Side-chain changes in a minibinder against molybdopterin-guanine dinucleotide biosynthesis protein B

The target is molybdopterin-guanine dinucleotide biosynthesis protein B from a Thorarchaeota archaeon.

Target sequence: MRVFSVSGFSGTGKTTLMEAIVREILSQGYAVITVKSSQHDPKEEEGTDTWKHQLAGAIESIFYGPSNKEKSLKEIVGNSVSDFLIVEGMKTSPIPKFWCIGNSPLGDTIPTQVLAIISWDSGKVENKYGIPILEPENIDQIVSIIIKEAIELDKLNL

Starting binder sequence: NVEKLKKEEAKLRKEINKYTAELKRIARRIKSSKSERERRRLRREMRKVAKKKFKTIEEGQRVFKARKAAEAIEALNQ

Backbone model:
Amino acid sequence: MRVFSVSGFSGTGKTTLMEAIVREILSQGYAVITVKSSQHDPKEEEGTDTWKHQLAGAIESIFYGPSNKEKSLKEIVGNSVSDFLIVEGMKTSPIPKFWCIGNSPLGDTIPTQVLAIISWDSGKVENKYGIPILEPENIDQIVSIIIKEAIELDKLNL
Amino acid sequence: NVEKLKKEEAKLRKEINKYTAELKRIARRIKSSKSERERRRLRREMRKVAKKKFKTIEEGQRVFKARKAAEAIEALNQ
């Protein structure tokens, strides 16, 4: 199982991009599971009453929050069978990742292992870091990076 | 009709759970397969089931929005 992260601050389109990534990975016939890293466990109402539980087509969606934070990421996914694991969050981890900035300017710092910046308006983003700047519509290229650069979860100490 | 919409949501959630279970089964068969031809067939099947799941989720989102609108209207008329 190979892992990749979609990271960024709140309101930068991470969840919408996660849904698009999951749809595209499955459209190519690969299994995908997702983990959302959160500071609180999901409310039961959100799990039962909202159709915006957004990991459309994911085989399994897992919350990684206070109730299971003592477990490693490997322990959280357990014996799940998938080609890919896509993590929403864990921006300080060594997981290869996208950095979502929405419509914001690119900040003075970014996390480690950022392989592309995802912006709603890439033409207005100064390329300070020499890495690709993509838009969410570039889903073929976005998923191509994941398939190429995702690393075995077993090679990470998470 | 709020109750009719709630029943439709419950039906659609059962369909989604069925598709998710089928996707899990297909993933296990892909992992255990020793035939590239069988794996390609199973990946095509996975794409088909995933498409059904996506369409069902989209319908569920529409029904949920309609139910919330109906609940708001009923609350105003009380």

All structures and effects on binding described here come from computation, and none has been measured.

The first variant makes two changes in the binder's second helix, R47M and K53E. R47 lies against target residues S27, Q28 and G29, while K53 meets target G57 and hydrogen-bonds to the backbone of A58. The result is a large predicted loss, and the starting design remains the running best. No reliable bound arrangement emerges. Two positive charges are removed and a negative one is added, but the loss cannot be assigned to either change.

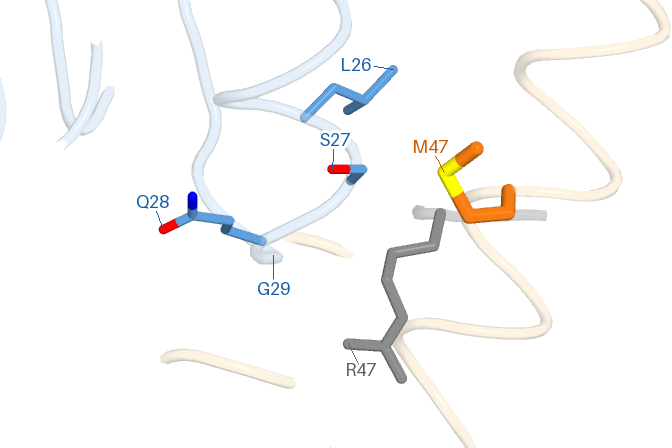
R47M near target L26, S27, Q28 and G29, with the old side chain in gray, the new one in orange and target residues in blue. These views use one predicted model apiece and draw its polar contacts as dashes; the text counts only contacts that most of the models share.

F54Q replaces a ring on the second helix that rests against target R23 and L26. This variant is predicted to bind worse and is set aside. The glutamine meets target A56 instead, and contacts made by neighboring binder residues rearrange. A polar amide is probably a poor substitute for a ring that covers a leucine and the hydrocarbon stem of an arginine.

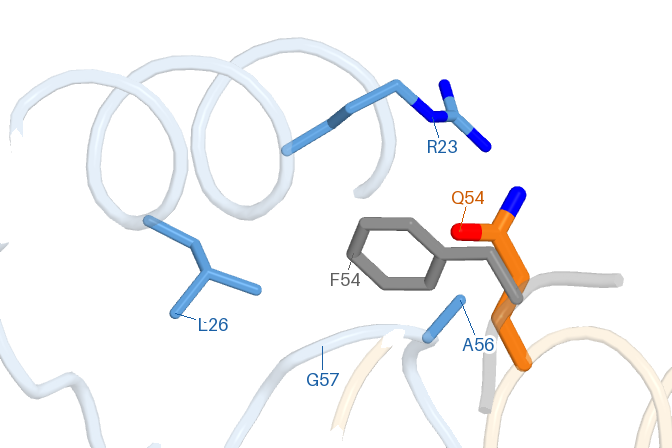
F54Q with target R23, L26, A56 and G57.

R43Q alters a second-helix arginine that forms a salt bridge with target D83, hydrogen-bonds to the backbone of G29 and lies along G29 and Y30. The change is expected to reduce affinity sharply and is not kept. The binder can no longer be placed with confidence. Glutamine is shorter and uncharged, so it presumably cannot tie these two target loops to the binder as arginine does.

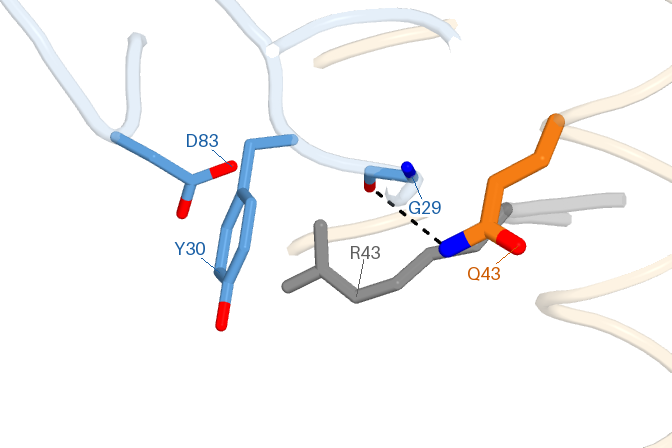
R43Q with target G29, Y30 and D83.

Farther along that helix, Q61W replaces a glutamine that only grazes target W51. Predicted binding is essentially unchanged, and the running best keeps Q61. The new ring does lie against target W51 and K52, so added contact does not necessarily bring a predicted gain.

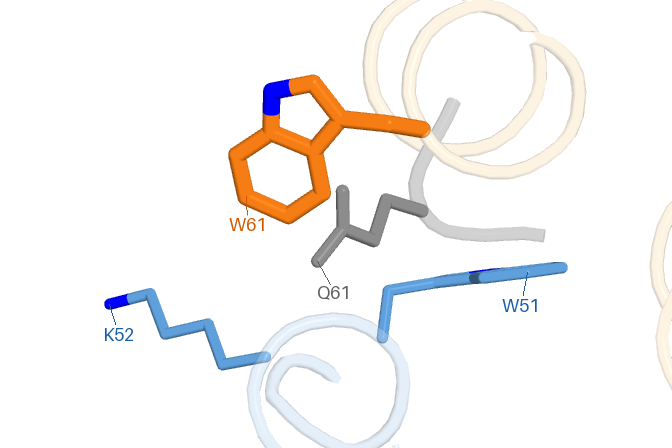
Q61W with target W51 and K52.

In the first helix, A27Y enlarges a residue that makes only glancing contact with target A31, I59 and V81. A predicted loss follows, and the alanine stays. The tyrosine engages those residues along with S82 and D83, and hydrogen-bonds to D83. However, binder R28 loses target V81 and binder R43 loses target Y30, which suggests that the ring crowds an already well-fitted region.

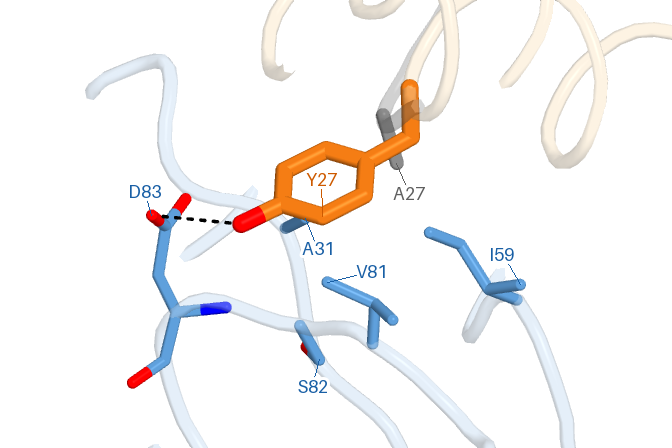
A27Y with target A31, I59, V81, S82 and D83.

The next variant pairs R47E with Q61L, changing the arginine that lies along target S27 to G29 and the glutamine at the edge of target W51. It is predicted to bind worse, and neither change is retained. The binder shifts on the target: E47 finds no lasting partner, L61 meets target T48 and W51, and binder R43 loses its hydrogen bond to G29 and its contact with Y30. Giving up R47 may loosen the hold on this loop, although its effect is not separated from that of Q61L.

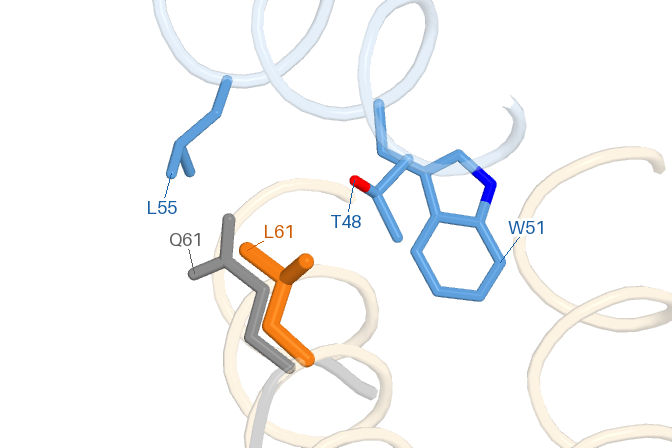
Q61L with target T48, W51 and L55, the old binder being superimposed on the new pose.

M46F exchanges a second-helix methionine that touches target L26 and A31. It gives a predicted gain and becomes the running best. The phenylalanine keeps both contacts and extends to target G29 and Y30. A broad, rigid ring probably fills the space between L26 and the following loop more completely than the slender methionine.

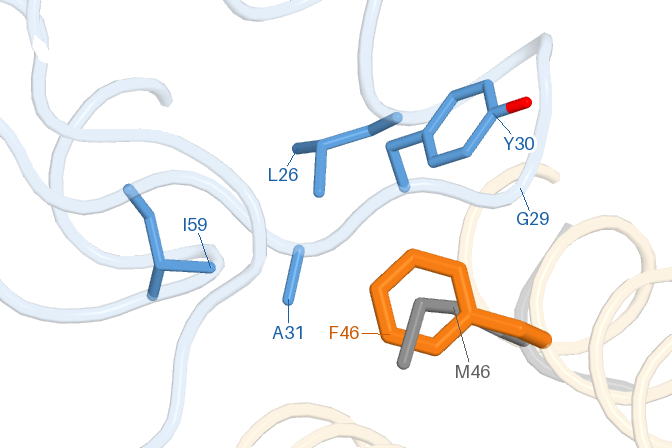
M46F with target L26, G29, Y30, A31 and I59.

A66K, near the end of the second helix, changes an alanine with no persistent target contact. It has no appreciable effect on predicted binding and is not adopted. The lysine also stays clear of the target, consistent with a position outside the interface.

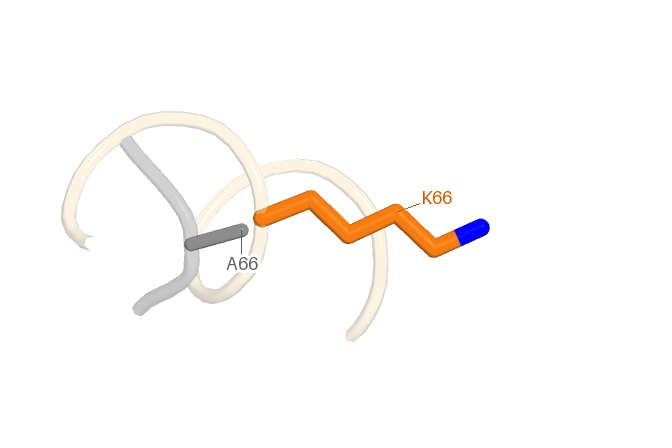
A66K, with no target residue near enough to be drawn.

K53W replaces the lysine that touches target G57 and hydrogen-bonds to the backbone of A58. This change is expected to enhance affinity greatly, and it joins M46F in the running best. The tryptophan settles against target L26, Q54, L55 and A58, bridging two target helices. Nearby, binder I16 gains target Q54, I57 gains W51, and F64 moves from W51 to T48, while E9 loses its hold on W51. Burying a large ring in this mostly nonpolar site seems to outweigh the lost hydrogen bonds.

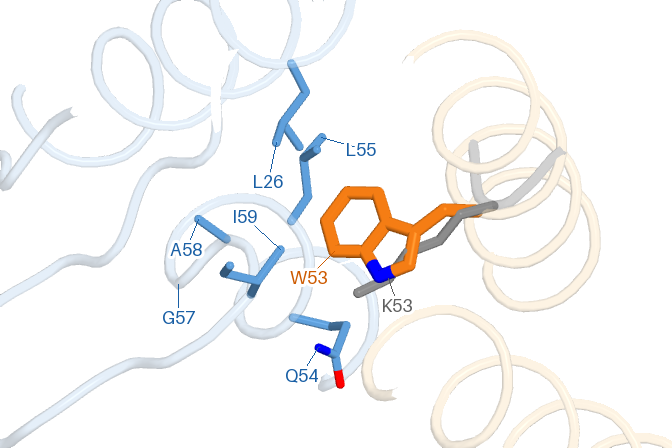
K53W with target L26, Q54, L55, G57, A58 and I59.

I30V and F54Q are then made together. I30, in the first helix, has no regular contact with the target, whereas F54 now covers target R23, L26 and L55. The pair produces a large predicted loss and is discarded. V30 remains away from the target, and Q54 only brushes R23 and L26. Binder W53 also loses target Q54, and binder L12 and I57 lose W51. Since F54Q alone was unfavorable earlier, it is the likelier cause, though I30V could contribute by altering the binder's own packing.

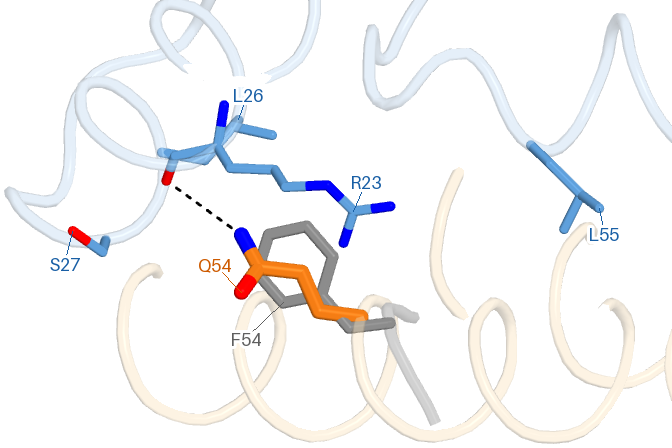
F54Q with target R23, L26, S27 and L55.

F46A removes the ring that spans target L26, G29, Y30 and A31. The variant is predicted to bind far worse, so F46 is retained. No dependable complex is modelled. The order at this position, phenylalanine above methionine and far above alanine, suggests that the site needs to be filled with nonpolar bulk.

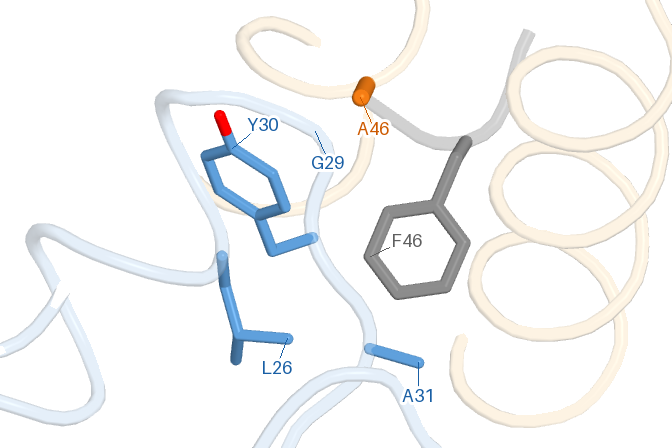
F46A with target L26, G29, Y30 and A31.

F64S changes a second-helix ring that lies on target T48 and D49. Predicted affinity stays about level, and the running best is unaltered. The serine just skims target W51, while binder E9 regains its hydrogen bond and packing with W51 and binder R13 meets target T50. These contacts may compensate, or the ring may contribute little at this edge.

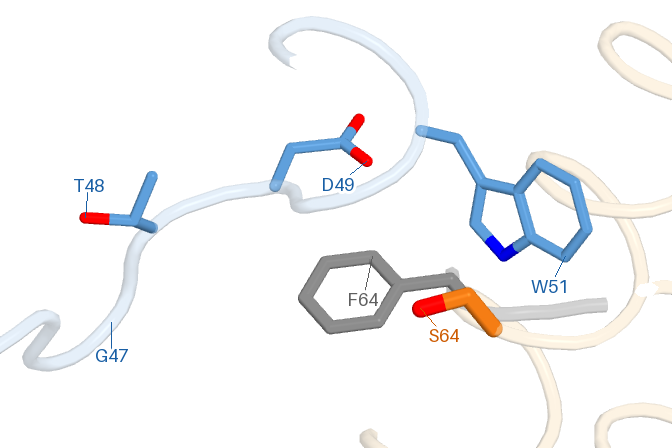
F64S with target G47, T48, D49 and W51.

E58D and Q61I come together in the second helix, where E58 forms a salt bridge with target R23 and Q61 now rests on target W51. The combination yields a predicted gain, and both changes enter the running best. D58 keeps the salt bridge with a shorter side chain, I61 lies against target K52, and binder F54 trades target L55 for S27. A slightly closer fit is plausible, but neither change is tested alone, so neither can take the credit.

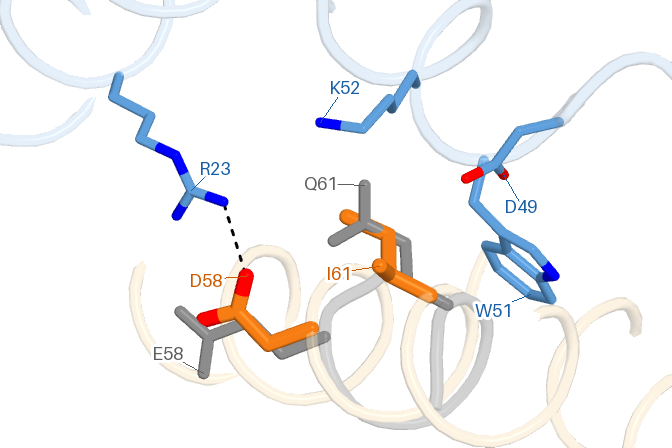
Q61I and E58D with target R23, D49, W51 and K52.

K31Y replaces a first-helix lysine that leans on target V81. The variant is predicted to bind about as well as the running best and is not carried forward. The tyrosine touches the same valine, which apparently accepts either a lysine stem or an aromatic ring.

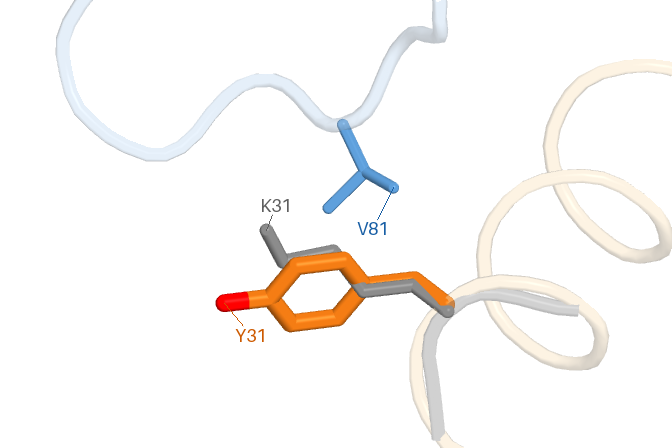
K31Y with target V81.

E9A shortens a first-helix glutamate that, in the running best, makes only marginal contact with target W51. The predicted effect is neutral, and E9 stays. The alanine is similarly marginal. With its hydrogen bond to W51 already gone, the glutamate probably has little to lose.

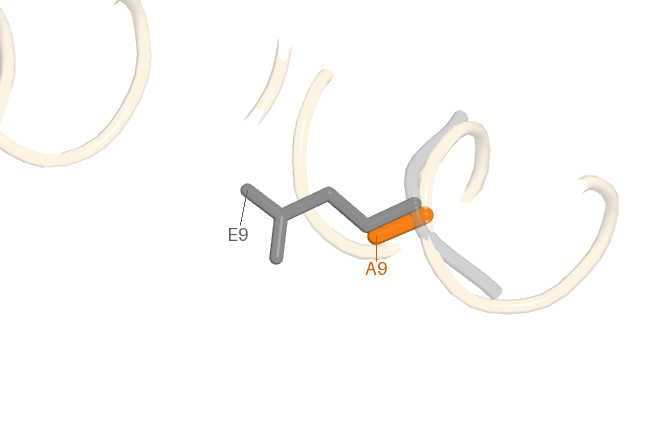
E9A, with no target residue close enough to be shown.

W53F puts a smaller ring in place of the tryptophan that meets target L26, Q54, L55 and A58. It is expected to reduce affinity and is not kept. The phenylalanine reaches only L26, and the surrounding contacts reshuffle, with binder I16 losing target W51 and binder I57 losing L55. Aromatic character alone seems insufficient, and the site probably needs the full span of tryptophan.

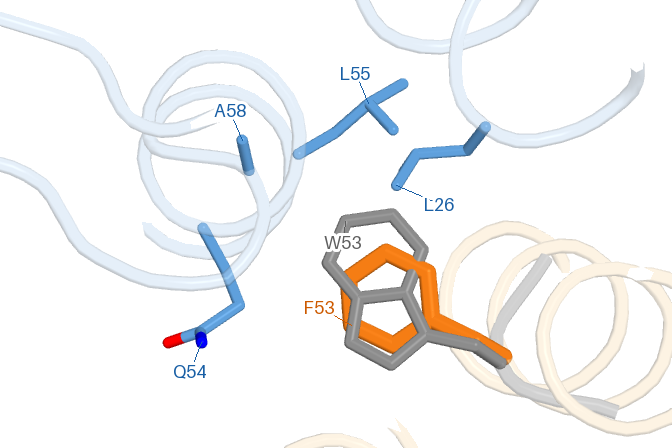
W53F with target L26, Q54, L55 and A58.

The best design overall carries M46F, K53W, E58D and Q61I. It shows a large predicted gain over the start, and its interface is modelled with confidence.

Final binder sequence: NVEKLKKEEAKLRKEINKYTAELKRIARRIKSSKSERERRRLRREFRKVAKKWFKTIDEGIRVFKARKAAEAIEALNQ

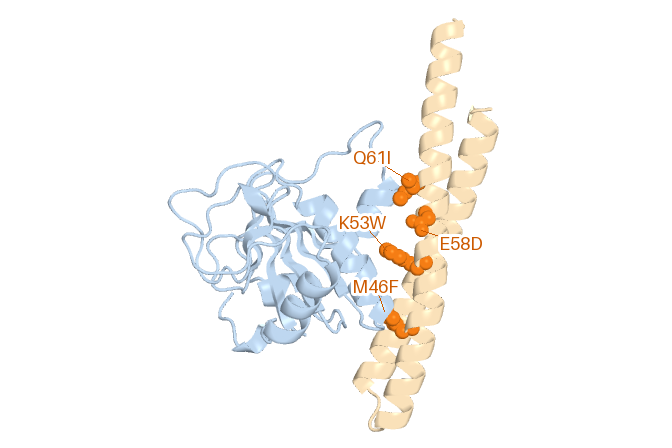
The whole final complex, with the target in pale blue, the binder in pale orange and the side chains that differ from the start as orange spheres.

For this target, the predictions favor large aromatic side chains on the binder's second helix, gathered around target L26. Binder position 46 does best with phenylalanine, which covers the G29 to A31 loop. Position 53 does best with tryptophan, which reaches Q54, L55 and A58, and position 54 prefers phenylalanine to glutamine against R23 and L26. Charged residues flank this core. Arginine at 43, paired with target D83, appears essential, and an acidic residue at 58 pairs with target R23. Arginine at 47 is worth keeping, although it is only ever replaced alongside another change. Isoleucine at 61 is favored in combination with aspartate at 58.

The predictions are largely indifferent to the single changes tried at binder positions 9, 31, 61, 64 and 66. They disfavor shrinking the rings at 46 and 53, putting glutamine at 43 or 54, and placing a bulky tyrosine at 27, where new contacts come at the expense of existing ones.